# Binder replacements against a DUF3785 domain-containing protein from Bacillota

Target sequence: MNFKLENKFSFDGKEYCLNEEKLDYFVNDEINPIEDIDEKKVIEILNNSDNVEFTKAFFDLPCDVCKEGVSEKKKFFDFLGFNFYIYTKNNQYVVSTLDKEYEGMSYNRLQRSGKINGSYIVLINVCRNCGSYSIEIEEFEV

Starting minibinder: NETLAELVERVYLQARMNLRYILRKAPKEERRERFERAMEFIREKVPEDVFEEVYRRAIAEFEKRLPKVLAQ

All structures and binding outcomes described here were computed, not measured.

## Leu13→Val

Leu13, in the binder's first helix, packed against target Phe140. Replacing it with Val increased predicted affinity, and this design became the reference. Val13 lay against target Asn83 and Ile121 instead, suggesting that a β-branched side chain fitted better against these strands.

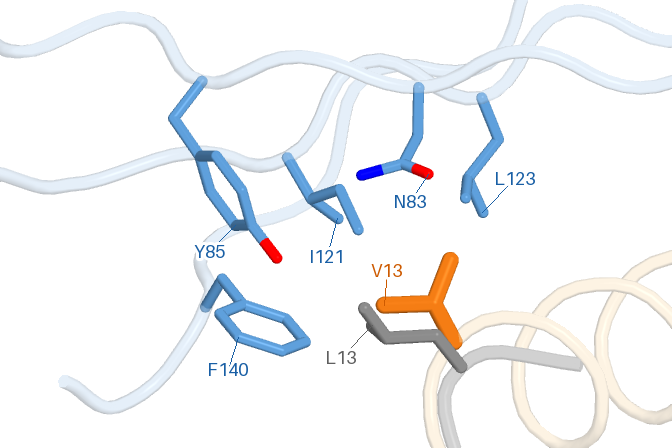
Leu13→Val near target Asn83, Ile121 and Phe140, with the old side chain gray, the new one orange and target residues blue. Each close-up shows one of several predicted models, with close polar atoms joined by dashes; only those that persist from model to model count as bonds in the text.

## Ile22→Glu and Arg34→Val

Binder Ile22 only grazed target Leu61. Arg34, in the second helix, packed on target Asp60 and Leu61 and held Asp60 by a salt bridge and a backbone hydrogen bond. Predicted affinity decreased sharply. The binder could not be placed reliably, so any explanation is tentative: the pair removed a positive charge and added a negative one near an acidic loop.

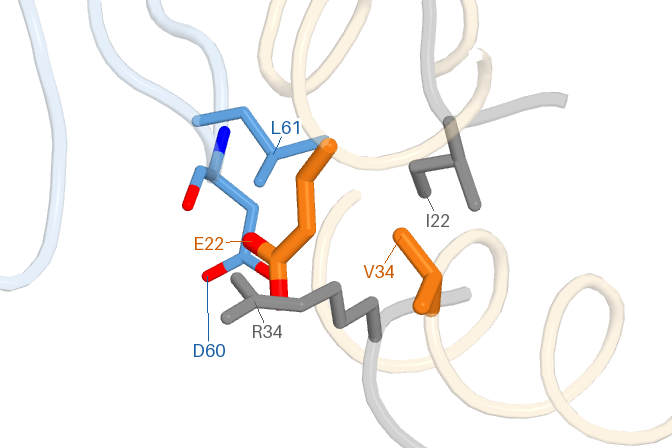
Ile22→Glu and Arg34→Val laid onto the reference pose, beside target Asp60 and Leu61.

## Arg34→Gln

This design changed only binder Arg34, the partner of target Asp60 and Leu61. It showed a decrease in predicted affinity. Gln34 still touched Leu61 but lost every interaction with Asp60, probably because it is shorter and uncharged.

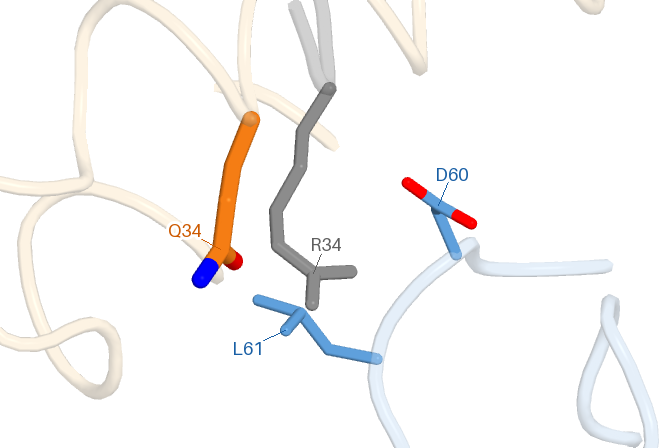
Arg34→Gln with target Asp60 and Leu61.

## Phe41→His

Phe41, in the binder's second helix, rested on target Phe58 and Phe76. With His there, predicted affinity was essentially unchanged, and the reference was kept. His41 met both residues, so a smaller, more polar ring appeared adequate.

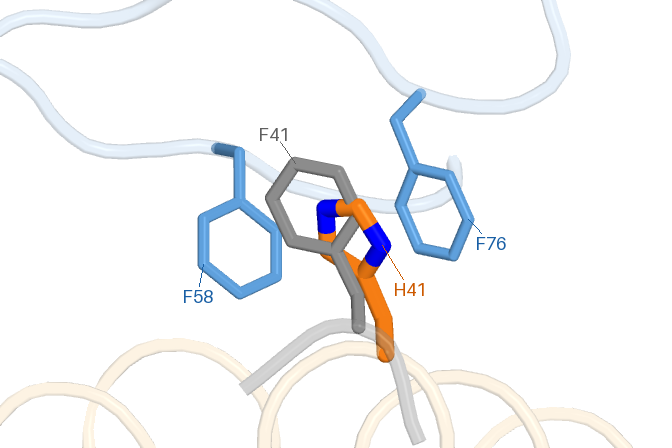
Phe41→His with target Phe58 and Phe76.

## Met17→Gln

From the first helix, binder Met17 packed against target Phe59, Gly81, Phe82 and Leu123. Predicted affinity decreased with Gln. The new residue hydrogen-bonded to target Asn125 but lost Gly81 and Phe82, and that bond apparently did not repay the reduced packing.

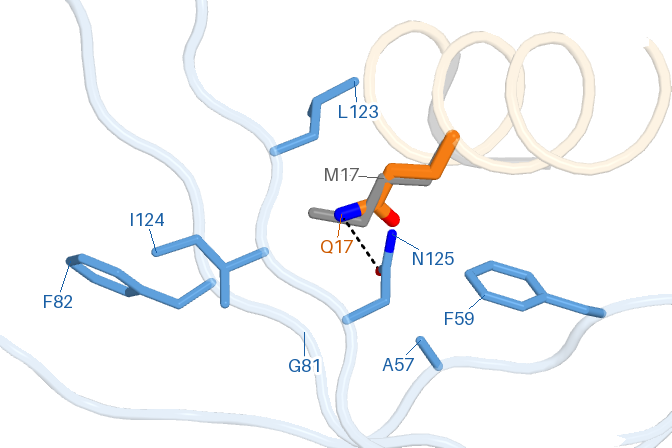
Met17→Gln among target Phe59, Gly81, Phe82, Leu123 and Asn125.

## Met17→Arg and Tyr21→Arg

Binder Met17 occupied the site around target Phe59 and Leu123. One turn along, Tyr21 packed on target Phe59 and Leu61 and hydrogen-bonded to the Pro62 backbone. Together, the replacements brought a large increase in predicted affinity, making this design the reference.

Arg17 packed on target Phe59, Gly81 and Leu123 while hydrogen-bonding to Asn125 and the backbones of Phe82 and Ile124. Arg21 kept the tyrosine's contacts and added target Phe79 and a bond to the Leu61 backbone. Arginine probably suited these sites because its long stem covers nonpolar surface while its tip donates hydrogen bonds to carbonyls. Neither replacement was tried alone, so the credit is shared.

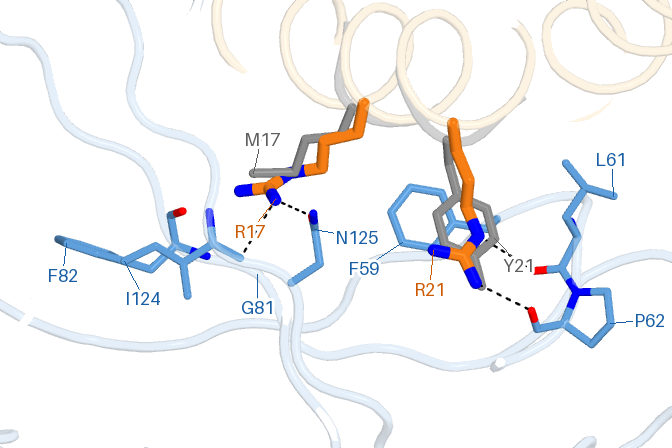
Met17→Arg and Tyr21→Arg with target Phe59, Leu61, Pro62, Phe82, Ile124 and Asn125.

## Arg16→Leu

Arg16, in the binder's first helix, formed salt bridges with target Glu138 and Glu141, bonded to the Glu139 backbone and packed on Phe140. Leu increased predicted affinity, and the design became the reference. Leu16 nestled against target Leu123, Glu138 and Phe140. Covering this nonpolar surface seemed to be worth more than the lost ion pairs.

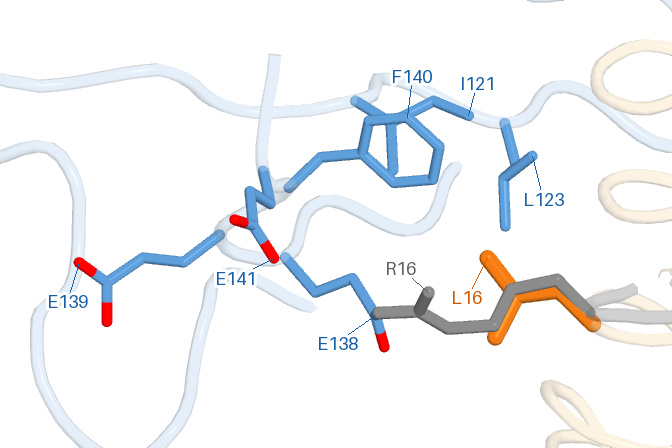
Arg16→Leu with target Leu123, Glu138, Phe140 and Glu141.

## Val13→Leu and Ile42→Val

Binder Val13 contacted target Asn83 and Ile121, while Ile42, in the second helix, contacted target Phe58. A large decrease in predicted affinity followed. Leu13 turned back to target Phe140, and Val42 made no consistent contact. The earlier preference for Val over Leu at position 13 suggested one cause, though the shortening at 42 may also have contributed.

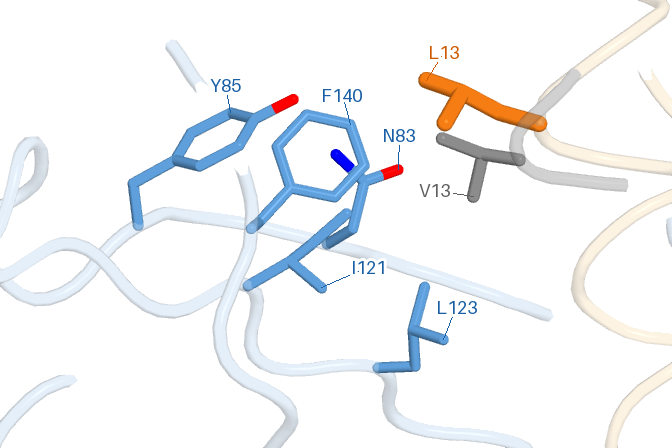
Val13→Leu with target Asn83, Ile121 and Phe140.

## Leu16→Phe

Binder Leu16 sat against target Leu123, Glu138 and Phe140. Enlarging it to Phe decreased predicted affinity. The ring also reached target Ile121, but binder Arg20 lost target Glu136, and binder Arg21 lost its bond to the target's Leu61 backbone. The extra bulk may have shifted the helix.

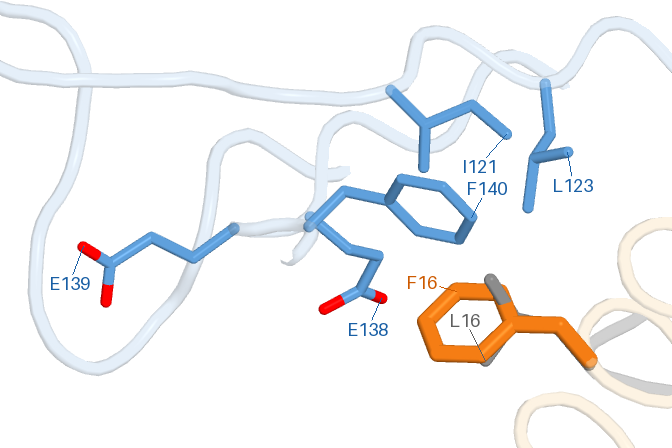
Leu16→Phe with target Ile121, Leu123, Glu138 and Phe140.

## Arg65→His

Arg65, in the binder's third helix, formed a salt bridge with target Glu138. Predicted affinity decreased on replacement with His. Shorter and mostly neutral, His65 found no lasting partner, so the missing ion pair was the likely cause.

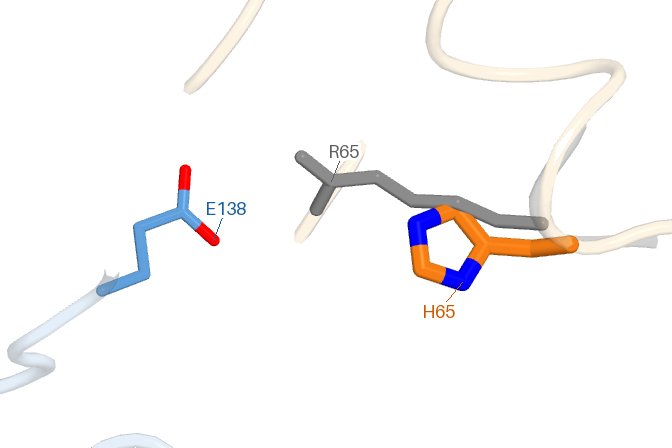
Arg65→His with target Glu138.

## Leu16→Phe and Arg37→Lys

Binder Leu16 packed on target Leu123, Glu138 and Phe140, whereas Arg37, in the second helix, just brushed target Asp60 and Phe76. This pair decreased predicted affinity greatly. Phe16 again reached target Ile121, and Lys37 packed on target Lys75 and Phe76 and bonded to the Lys75 backbone. However, binder Glu9 and Asn18 lost hydrogen bonds to target Tyr85 and Asp60, respectively. The drop exceeded that for Phe16 alone, suggesting that Lys37 added a cost in this combination.

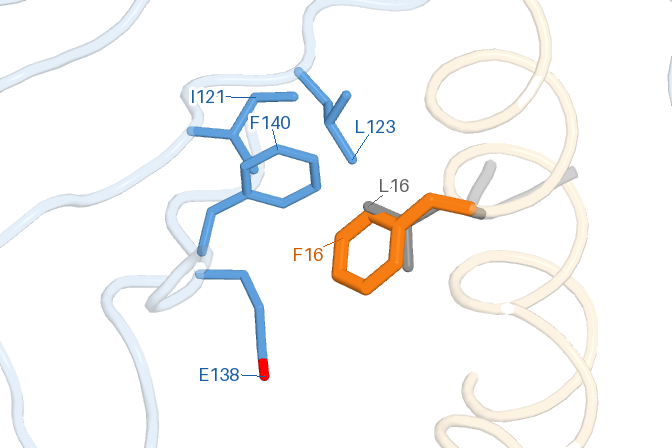
Leu16→Phe beside target Ile121, Leu123, Glu138 and Phe140.

## Glu9→Pro and Arg24→Glu

In the binder's first helix, Glu9 hydrogen-bonded to target Tyr85 and touched Phe140, while Arg24 leaned on target Tyr25. The result was a steep decrease in predicted affinity. Pro9 had no steady contact, and Glu24 kept Tyr25 but sat near the like charge of target Glu136. Helix distortion by proline and charge repulsion were both plausible, and could not be separated.

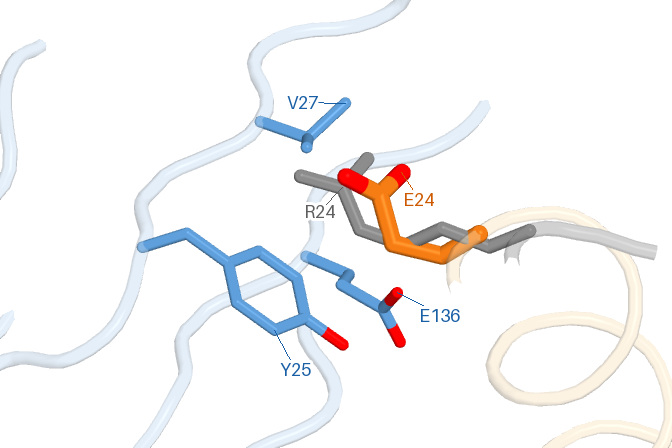
Arg24→Glu with target Tyr25, Val27 and Glu136.

## Val13→Ile

Binder Val13 packed on target Asn83 and Ile121. Ile left predicted affinity about level, and Val was retained. Ile13 kept both contacts, which suggested that β-branching, absent in Leu, mattered more than size.

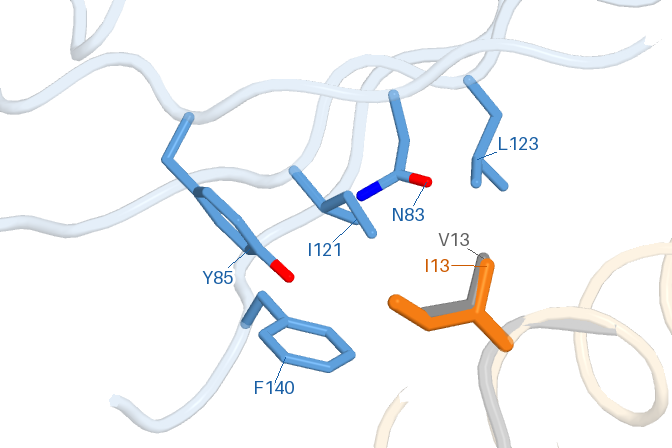
Val13→Ile with target Asn83 and Ile121.

## Arg65→Glu

This replacement reversed the charge of binder Arg65, which paired with target Glu138. Predicted affinity decreased. Like His before it, Glu65 made no stable contact, again pointing to the value of the salt bridge.

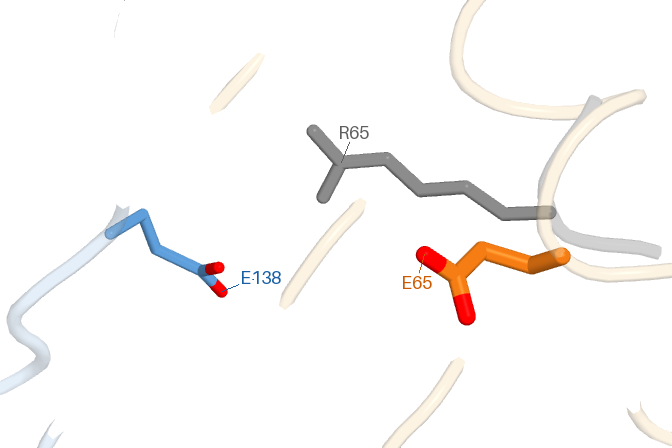
Arg65→Glu with target Glu138.

## Arg37→Met

Binder Arg37 lay at the fringe of target Asp60 and Phe76. Met made little difference to predicted affinity and was not adopted. It only skimmed Phe76, so the arginine's charge seemed dispensable here.

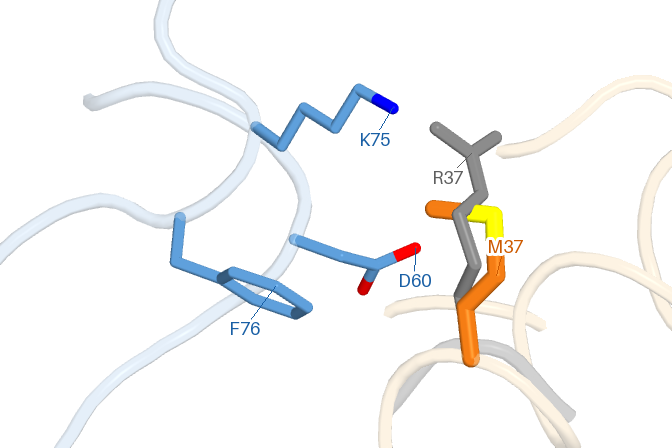
Arg37→Met near target Asp60, Lys75 and Phe76.

## Asn18→Asp

Asn18, in the binder's first helix, packed on target Phe58 and Phe59 and hydrogen-bonded to the backbones of Phe58 and Asp60. With Asp, predicted affinity decreased substantially. Asp18 kept a bond to the Asp60 backbone but lost Phe58, as did binder Gln14 and Phe41 their packing on it. A carboxylate cannot donate a hydrogen bond as the amide can, and its charge was probably unwelcome beside target Asp60.

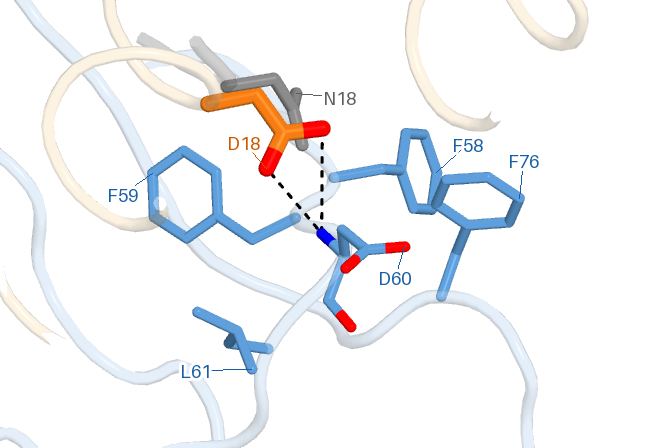
Asn18→Asp with target Phe58, Phe59 and Asp60.

## Leu16→Glu and Arg34→Phe

Binder Leu16 covered target Leu123, Glu138 and Phe140, and binder Arg34 gripped target Asp60 and Leu61. Replacing both caused a large decrease in predicted affinity. Glu16 only glanced off target Tyr85, Ile121 and Phe140, while Phe34 kept its packing but lost both polar links to Asp60. An acid on a greasy patch near glutamates and the lost salt bridge could each have contributed.

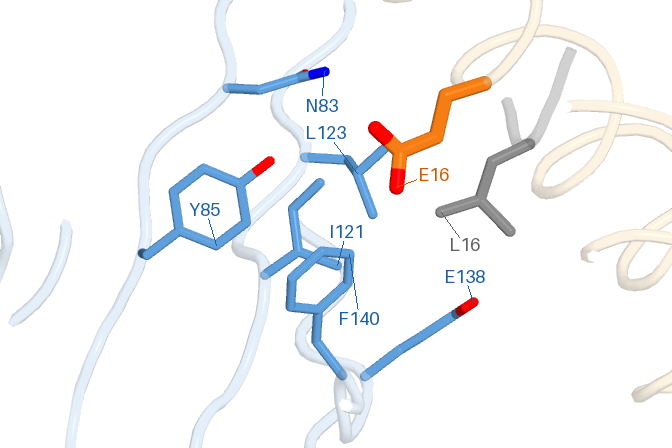
Leu16→Glu near target Tyr85, Ile121, Leu123, Glu138 and Phe140.

## Arg24→Lys

Binder Arg24 packed on target Tyr25. Predicted affinity held roughly steady with Lys, and the reference stayed. Lys24 made the same contact, so either long, basic side chain appeared to serve.

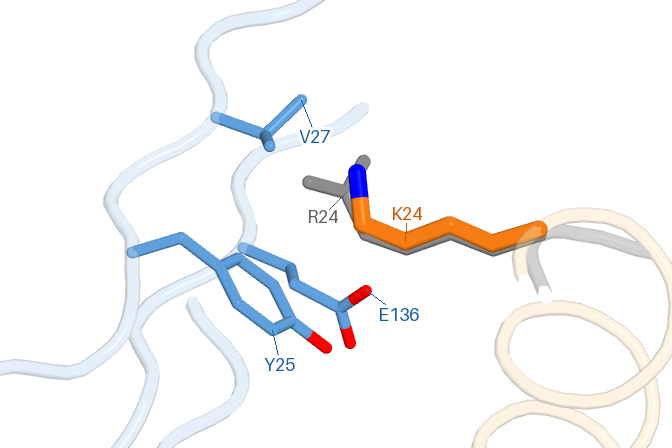
Arg24→Lys with target Tyr25, Val27 and Glu136.

## Arg34→Lys

Binder Arg34 packed on target Asp60 and Leu61, with a salt bridge and a backbone hydrogen bond to Asp60. Lys decreased predicted affinity. It preserved the packing and backbone bond but not the salt bridge, suggesting that arginine's broad guanidinium group was needed to make both links at once.

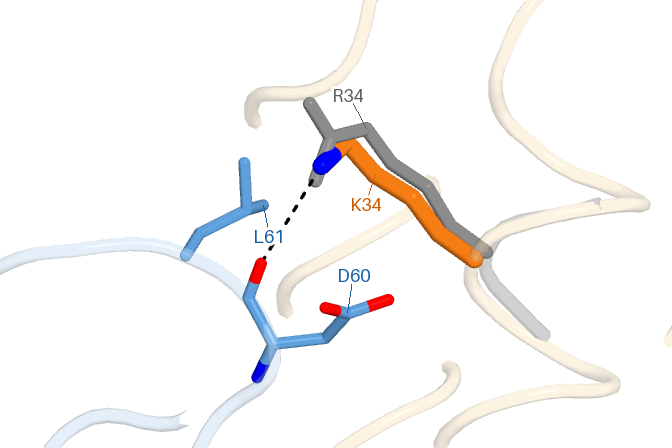
Arg34→Lys with target Asp60 and Leu61.

## The best design

The best design carried Leu13→Val, Arg16→Leu, Met17→Arg and Tyr21→Arg. Its predicted affinity was far higher than that of the start, and its interface was modelled with confidence.

Final sequence: NETLAELVERVYVQALRNLRRILRKAPKEERRERFERAMEFIREKVPEDVFEEVYRRAIAEFEKRLPKVLAQ

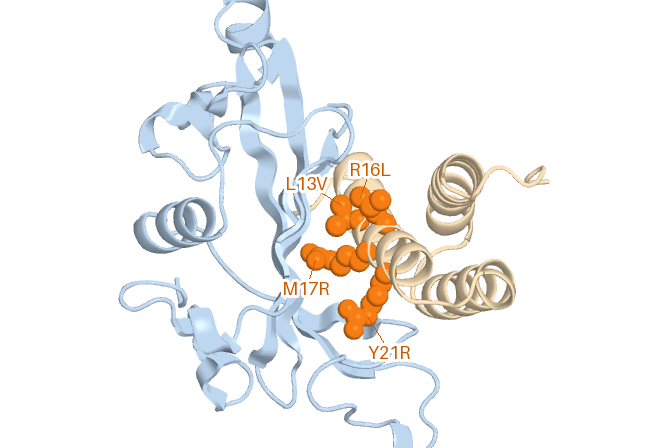
The final complex, with the target pale blue, the binder pale orange and side chains that differ from the start as orange spheres.

## What this target wants

The predictions favored an interface carried mainly by the binder's first helix. Position 13 preferred β-branched Val or Ile against target Asn83 and Ile121, and position 16 preferred a medium-sized hydrophobe, Leu, against target Leu123 and Phe140. Arginines at 17 and 21, favored as a pair, combined packing around target Phe59 with backbone hydrogen bonds. Position 18 called for the neutral amide of Asn beside target Phe58 and Asp60.

From the other helices, Arg34 and Arg65 were favored as partners for target Asp60 and Glu138. Binder Arg20 and Lys25 also formed salt bridges, but were never varied. There was latitude for Lys at 24, Met at 37 and His at 41.

The predictions argued against Leu at 13, Phe at 16, Gln at 17 and the loss of arginine at 34 or 65, even to Lys at 34. Every design that introduced an acid facing this acidic surface had lower predicted affinity, although several carried a second replacement, including proline within the first helix.